Interviewer: A leucine on one of the target's helices lies where the binder's helix and sheet both reach it. What are these proteins?

Designer: The target is NADPH-dependent F420 reductase from Streptomyces, possibly one domain of it, paired with a 68-residue minibinder. Every structure and binding effect here is computed, not measured.

Interviewer: I have the target as: MPFVNDPDIEHPWPTPWGVMPTFDPCDSDSLGEQIQRALPYTKVVKGFVTQEQTTVVDPQAVASGDHTMFIAGDHDDAKQAVTALLRSYGWTDVLDLGGIASARGMEMYAHLHSAIGFALGFGTPFGIKVMR

And the starting binder as: PSMREVLEEIFRRNNSELVSLDRPRRVRLDDDDDDDGGILTVYNVEYRRRSARPALVVVSDRVPLVRN

Predicted structure:
Amino acid sequence: MPFVNDPDIEHPWPTPWGVMPTFDPCDSDSLGEQIQRALPYTKVVKGFVTQEQTTVVDPQAVASGDHTMFIAGDHDDAKQAVTALLRSYGWTDVLDLGGIASARGMEMYAHLHSAIGFALGFGTPFGIKVMR
Amino acid sequence: PSMREVLEEIFRRNNSELVSLDRPRRVRLDDDDDDDGGILTVYNVEYRRRSARPALVVVSDRVPLVRN
Repeated sequence: MPFVNDPDIEHPWPTPWGVMPTFDPCDSDSLGEQIQRALPYTKVVKGFVTQEQTTVVDPQAVASGDHTMFIAGDHDDAKQAVTALLRSYGWTDVLDLGGIASARGMEMYAHLHSAIGFALGFGTPFGIKVMR
Repeated sequence: PSMREVLEEIFRRNNSELVSLDRPRRVRLDDDDDDDGGILTVYNVEYRRRSARPALVVVSDRVPLVRN
């Protein structure tokens, strides 16, 4: 008798849809800042966090590339290198938010990103654009 | 400690998990072919917060100090 494995697809989080993640650190620190302090000779750039990983390397697949990638860090030459890498993936709107402390907002946006994903249905590609 | 060990500890302390530390890429800065500061080794760091989608931090090697 053949084995039949037909489980319902379960949500990857431990709770039902609509339960929002909690973040730590939050408003007075960031992972980007912690990593920079722990690796003082490494030039840390916070980026990519506002996008699904597949969108990071193929931004043209969403809205014909008309959306924004954010970066933050204390070292202009490192941000220049990351911008060049992002442009090689097809990004045309890379917004430099300044120093590494701006990673706080970028990391907190992951909460909003998840909420949007819930509202649209998981797997729906989307981006964010700073209209200006 | 190694970069991986430092990152793992930071993520663990922050209810997070290092998912991957990608193979580094070397990126040459524009107009600077000097070995002292013209090349960055860029690491793509992927991590996951508990109950959140994976997120990425881009980490690069330090710029070599130039002594004139």

That is our first parent, the design to beat. What do S16->G, L40->R and R62->Q do?

Designer: Predicted binding is about unchanged, so the parent stays. Strand residue 40 trades contact with target A78 for A81 and a salt bridge to D77. Position 62 only grazes the target, and 16 stays clear. Binder E46 and S60 lose hydrogen bonds, perhaps offsetting the bridge.

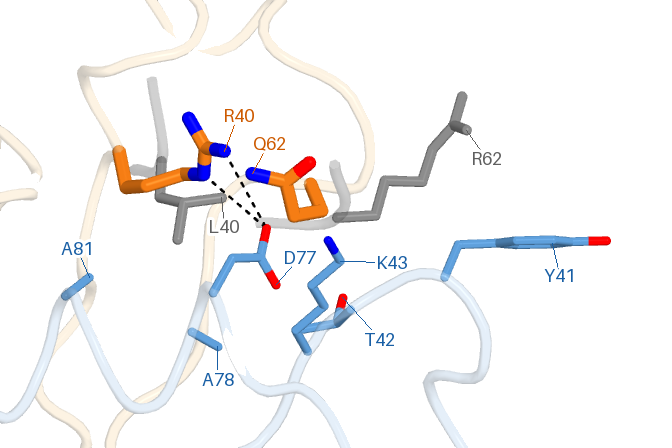
R62->Q and L40->R near target K43, D77 and A81, with old side chains gray, new ones orange and target residues blue. In every panel, a dashed line is a polar contact in that particular model; a bond that most other predictions lack is treated as absent in the text.

Interviewer: And L7->V with V27->A?

Designer: They are predicted to diminish binding. The parent's helical L7 meets target I35, and its strand residue V27 meets A81. Shortening both may loosen the hydrophobic fit, though the variant's placement is uncertain.

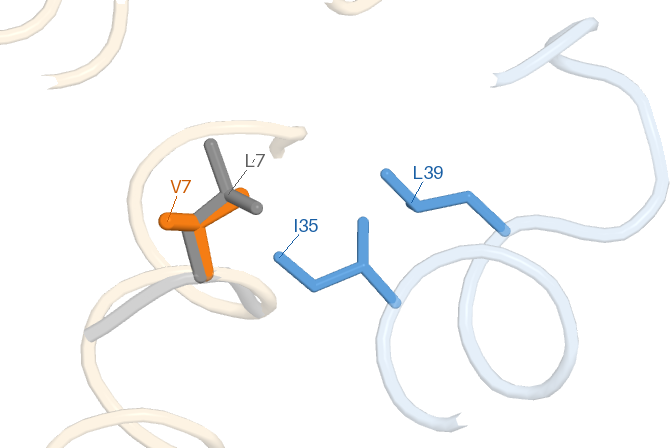
L7->V with target I35 and L39.

Interviewer: What about N14->W, R25->Y and V58->M?

Designer: That is a poorer predicted binder, with no reliable pose. In the parent, N14 hydrogen-bonds to target Q34, R25 lies against L85, and V58 pairs its backbone with V45. Tryptophan lacks asparagine's small amide, but any of the three could be responsible.

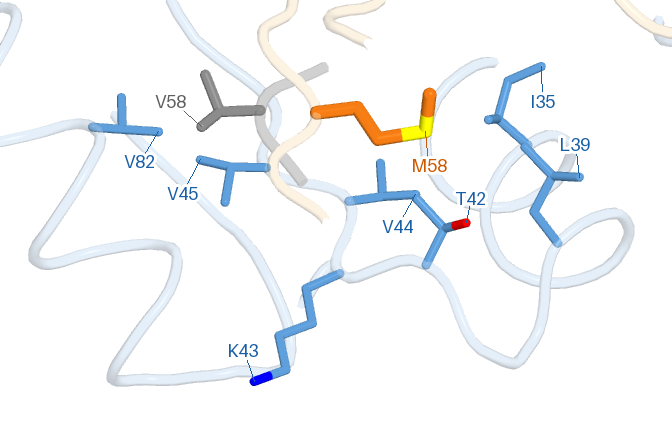
V58->M with target V44, V45 and V82.

Interviewer: How do F11->V, R13->K and V58->R fare?

Designer: Predicted binding barely moves, and the parent stays. Its F11 covers target L31, that central leucine, and I35; V58 touches V45, F48 and V82; R13 has no lasting contact. Those contacts don't explain the tolerance, and the variant's pose is doubtful.

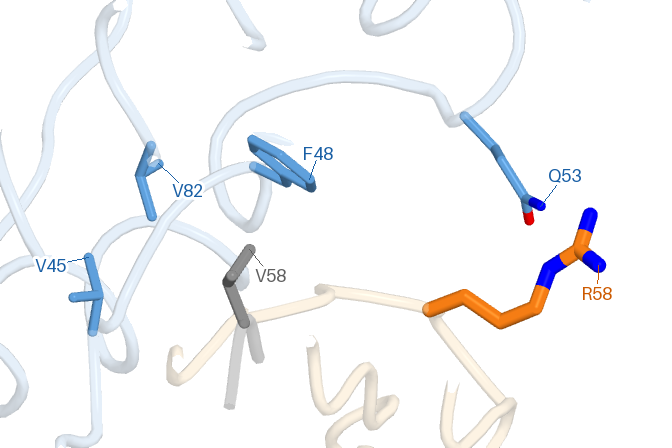
V58->R laid onto the parent's pose, with target V45, F48 and V82.

Interviewer: Take I10->F, R49->V and S51->M.

Designer: They are predicted to destabilize the complex, which has no trustworthy arrangement. The parent's I10 nestles against target Q34, I35 and A38, where a ring might crowd. Valine cannot keep R49's salt bridge to target E107, and methionine adds bulk where S51 meets target P21.

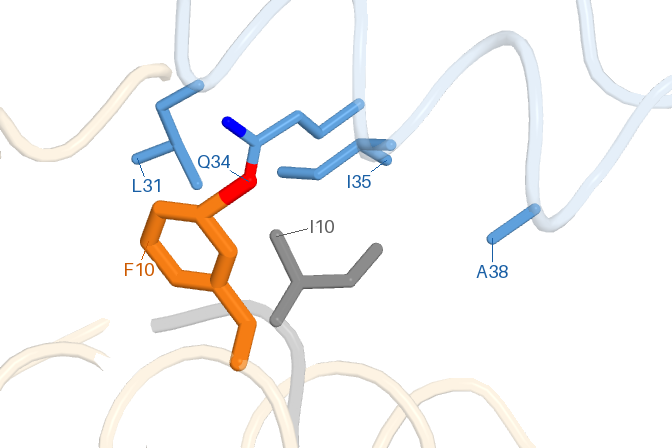
I10->F with target Q34, I35 and A38.

Interviewer: Suppose F11->V comes with R13->Y and R49->L?

Designer: The design is less likely to bind, by the model, and its position is unresolved. F11->V also appeared in a neutral design, so suspicion leans toward its companions, especially losing the charge that pairs with target E107.

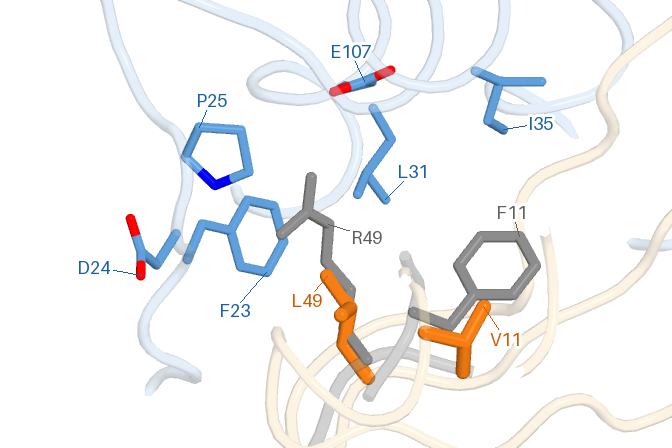
R49->L and F11->V laid onto the parent's pose, with target L31, I35 and E107.

Interviewer: What of N14->R and V63->A?

Designer: Predicted binding diminishes. The parent's V63 has no regular partner, whereas N14 fits against target P25 and L31 while bonding to Q34. Arginine may be too long there, though no dependable pose shows it.

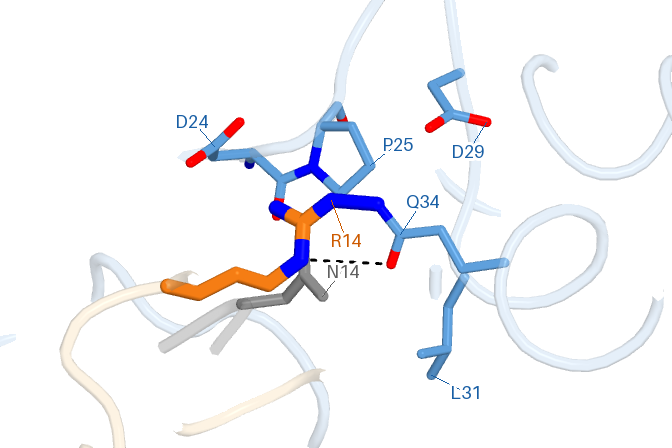
N14->R with target P25, L31 and Q34.

Interviewer: And L7->Y, V27->L and R49->W?

Designer: These make a poorer predicted binder, without a settled pose. Larger side chains may fit badly against target I35 and A81, and tryptophan gives up the salt bridge to E107.

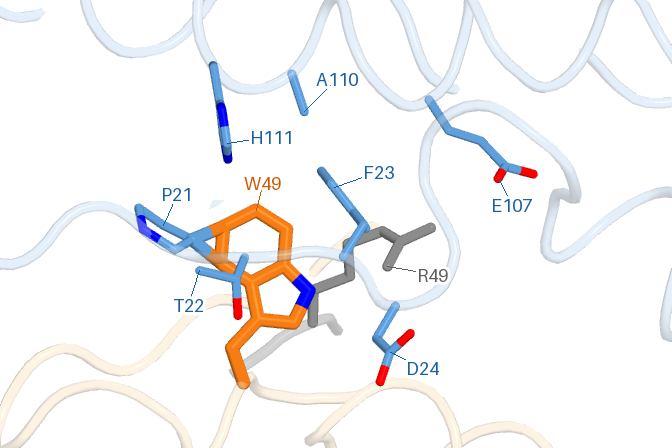
R49->W with target F23, E107 and A110.

Interviewer: How about N14->L, R25->W and V63->Y?

Designer: Binding is less likely, by the model, and the geometry is unclear. Leucine is near asparagine's size but cannot hydrogen-bond to target Q34. The new rings, one replacing the arginine against target L85, could also matter.

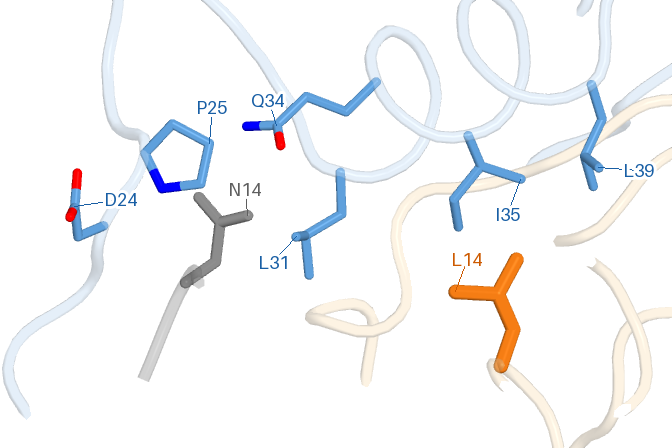
N14->L laid onto the parent's pose, with target P25, L31 and Q34.

Interviewer: What happens with E9->R, E46->H and V57->F?

Designer: They are predicted to boost binding, and this becomes the parent. Strand residue 46 still touches target Q53 but loses its hydrogen bond. Loop residue 57 leaves target K46, and helix residue 9 has no steady contact either way. The binder shifts, dropping contacts from its L56, V58 and V59, so the contacts don't explain the gain.

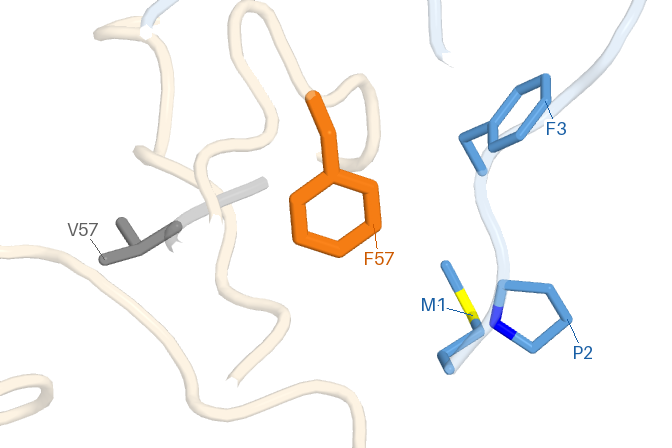
V57->F near target M1, P2 and F3, with the old binder laid onto the new pose.

Interviewer: From there, N14->L, L29->K and L40->V?

Designer: The complex is predicted to be less stable, with no clear docking. Again the bond to target Q34 is forfeited. The parent's L29 and L40 both rest against target D77 and A81, a patch that lysine and the shorter valine may cover less well.

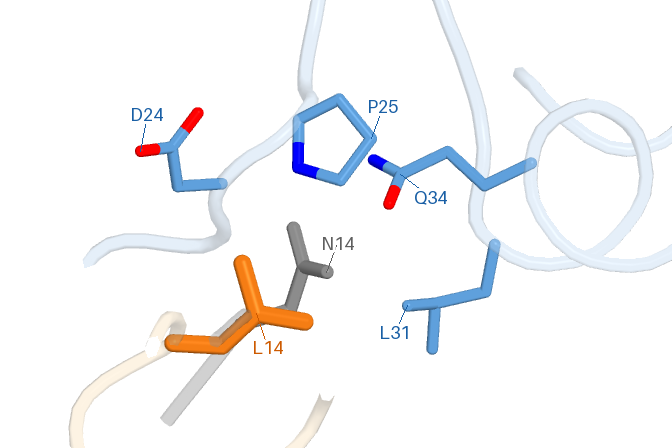
N14->L laid onto the parent's pose, with target P25, L31 and Q34.

Interviewer: What about V6->A and E17->D?

Designer: They are predicted to diminish binding, leaving the pose uncertain. The parent's helical V6 touches target L39, which alanine may not reach. E17 has no stable contact, though aspartate could weaken its strand.

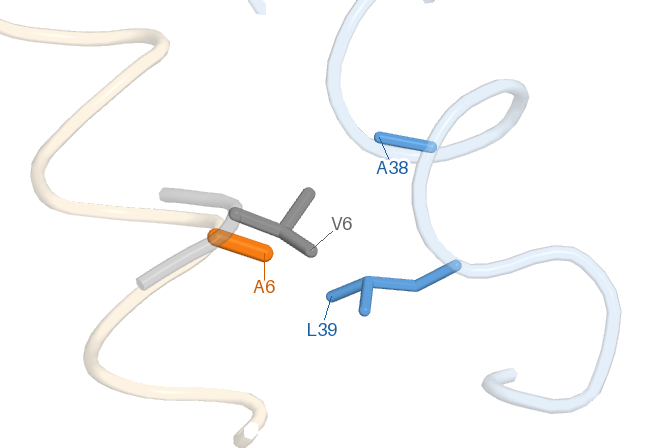
V6->A with target A38 and L39.

Interviewer: And L56->Y with D61->T?

Designer: The design is about as likely to bind, by the model, so neither is kept. The binder moves, and the previously free loop position 56 reaches target W17, while 61 loses its salt bridge to target K46. These may cancel.

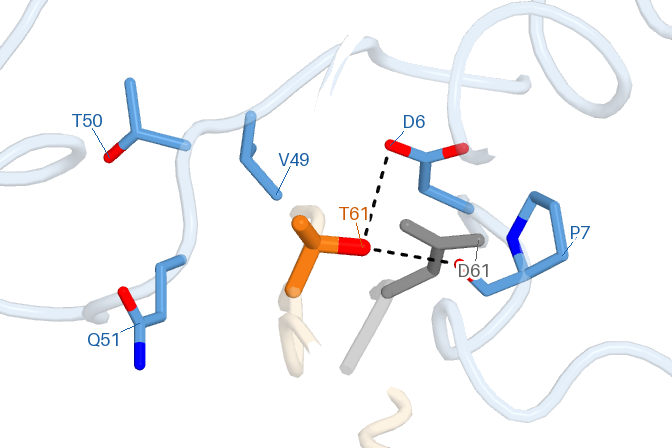
D61->T near target V49, T50 and Q51, with the old binder laid onto the new pose.

Interviewer: How do R49->F, R53->V and V59->L do?

Designer: They give a poorer predicted binder. In a shifted pose, position 49 still meets target F23, V53 brushes W13, and L59 skims T42 to V44 rather than T50. This parent's R49 shows no salt bridge, so losing that cannot be the explanation, and the contacts offer no other.

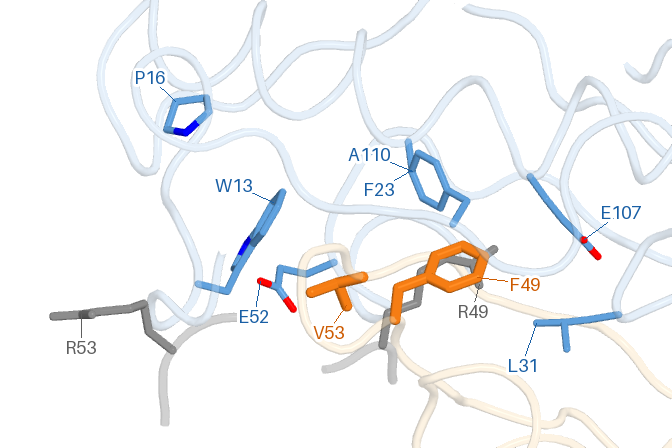
R49->F and R53->V with target W13, F23 and E107.

Interviewer: Consider I10->S, L40->H and Y47->I.

Designer: These are predicted to destabilize the complex severely, and no credible pose emerges. Serine removes hydrophobic bulk against target I35, and histidine adds polarity beside A81. The parent's strand residue Y47 both touches target L31 and hydrogen-bonds to K46, a combination isoleucine's side chain cannot offer.

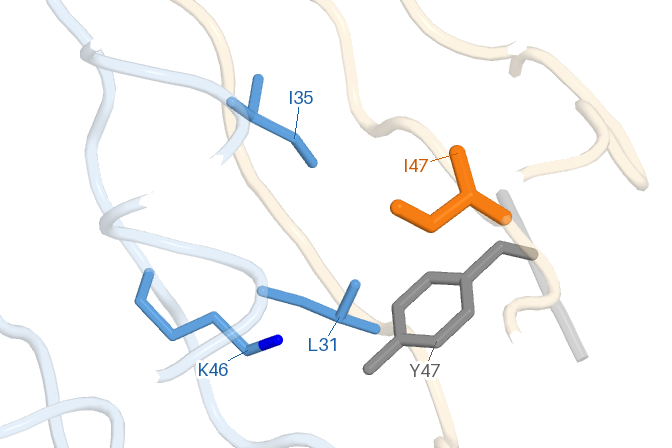
Y47->I with target L31, I35 and K46.

Interviewer: What of E17->Q, Y47->M and L65->Y?

Designer: Binding is less likely, by the model, with the placement unsure. Methionine also lacks tyrosine's hydroxyl, a plausible cost at target K46. However, the parent's L65 contacts target T42, so that substitution could contribute, as could the one at noncontacting 17.

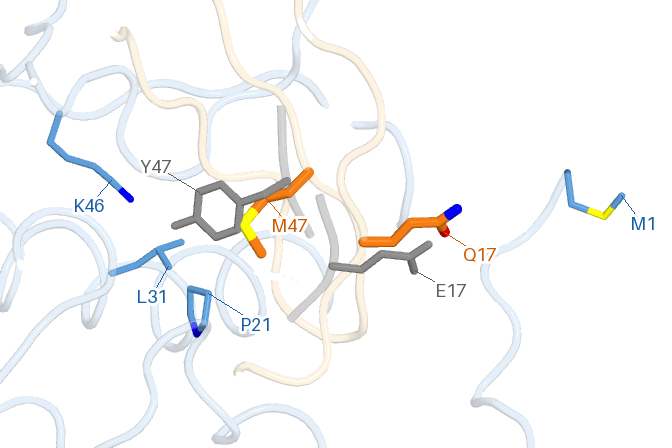
Y47->M and E17->Q with target M1, P21, L31 and K46.

Interviewer: And M3->Q, F11->D and N14->H?

Designer: Predicted binding diminishes sharply, without a convincing pose. The parent's M3 only grazes target L39, and histidine may disturb the bond to Q34. Aspartate at 11 would put charge against hydrophobic target L31 and I35, plausibly much costlier than valine.

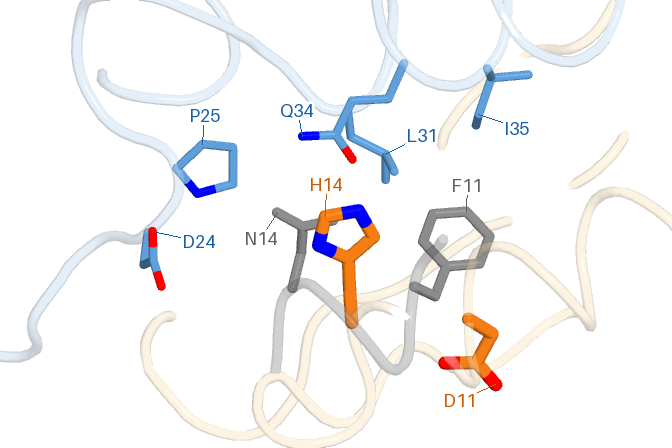
N14->H and F11->D with target L31, Q34 and I35.

Interviewer: What do A55->P and S60->A do?

Designer: They are predicted to boost binding greatly, and both are kept. Loop position 55, previously free, now meets target V19, while 60 loses faint contacts with target F48 and Q53. As the binder shifts, its N44 reaches target F48, R49 bonds to P25's backbone, and A52 pairs backbones with T22. Proline may stiffen the loop favorably, but neither substitution is tested alone.

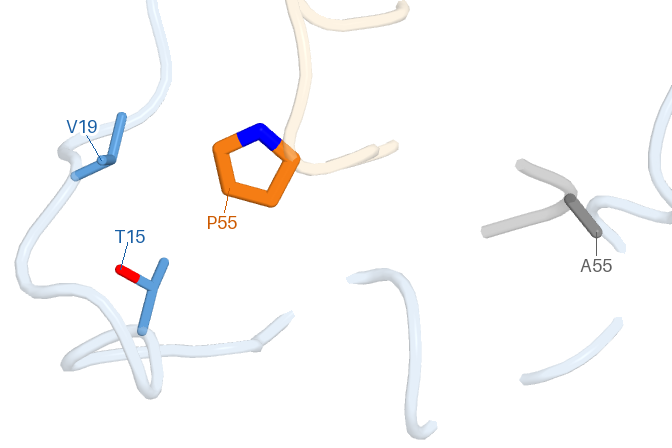
A55->P near target T15 and V19, with the old binder laid onto the new pose.

Interviewer: Which design is best overall?

Designer: That one, carrying E9->R, E46->H, A55->P, V57->F and S60->A. It is a far better predicted binder than the start, with a confidently modelled interface: PSMREVLERIFRRNNSELVSLDRPRRVRLDDDDDDDGGILTVYNVHYRRRSARPPLFVVADRVPLVRN

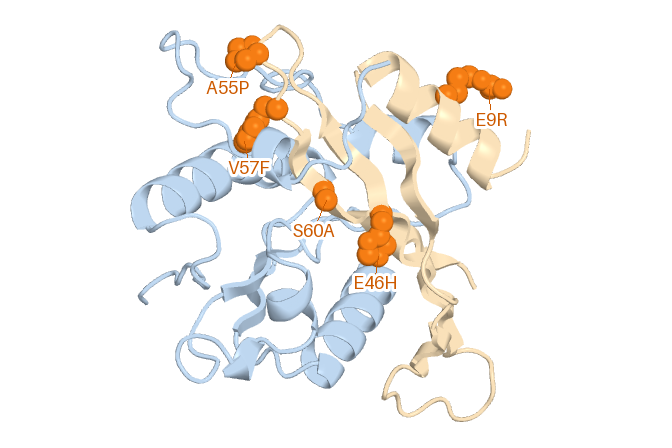
The final complex, target pale blue and binder pale orange, with side chains differing from the start as orange spheres.

Interviewer: So what does this target want?

Designer: The predictions favor hydrophobic binder residues at 6, 7, 10 and 11 against target L31, I35 and L39, and aliphatic ones at 27, 29 and 40 around target A81. They favor binder N14's amide for target Q34, Y47's ring and hydroxyl for L31 and K46, and R49 for the backbone of D24 and P25.

In the final model, binder P55 meets target V19, and F57 sits among W13, P21 and F23. Binder P64 and V66 pair backbones with target V45 and K43, taking over from 58 and 60.

The predictions discourage charged or small polar residues at binder 10 and 11, and replacing N14, Y47 or R49. Because substitutions always come in groups, each preference remains an inference.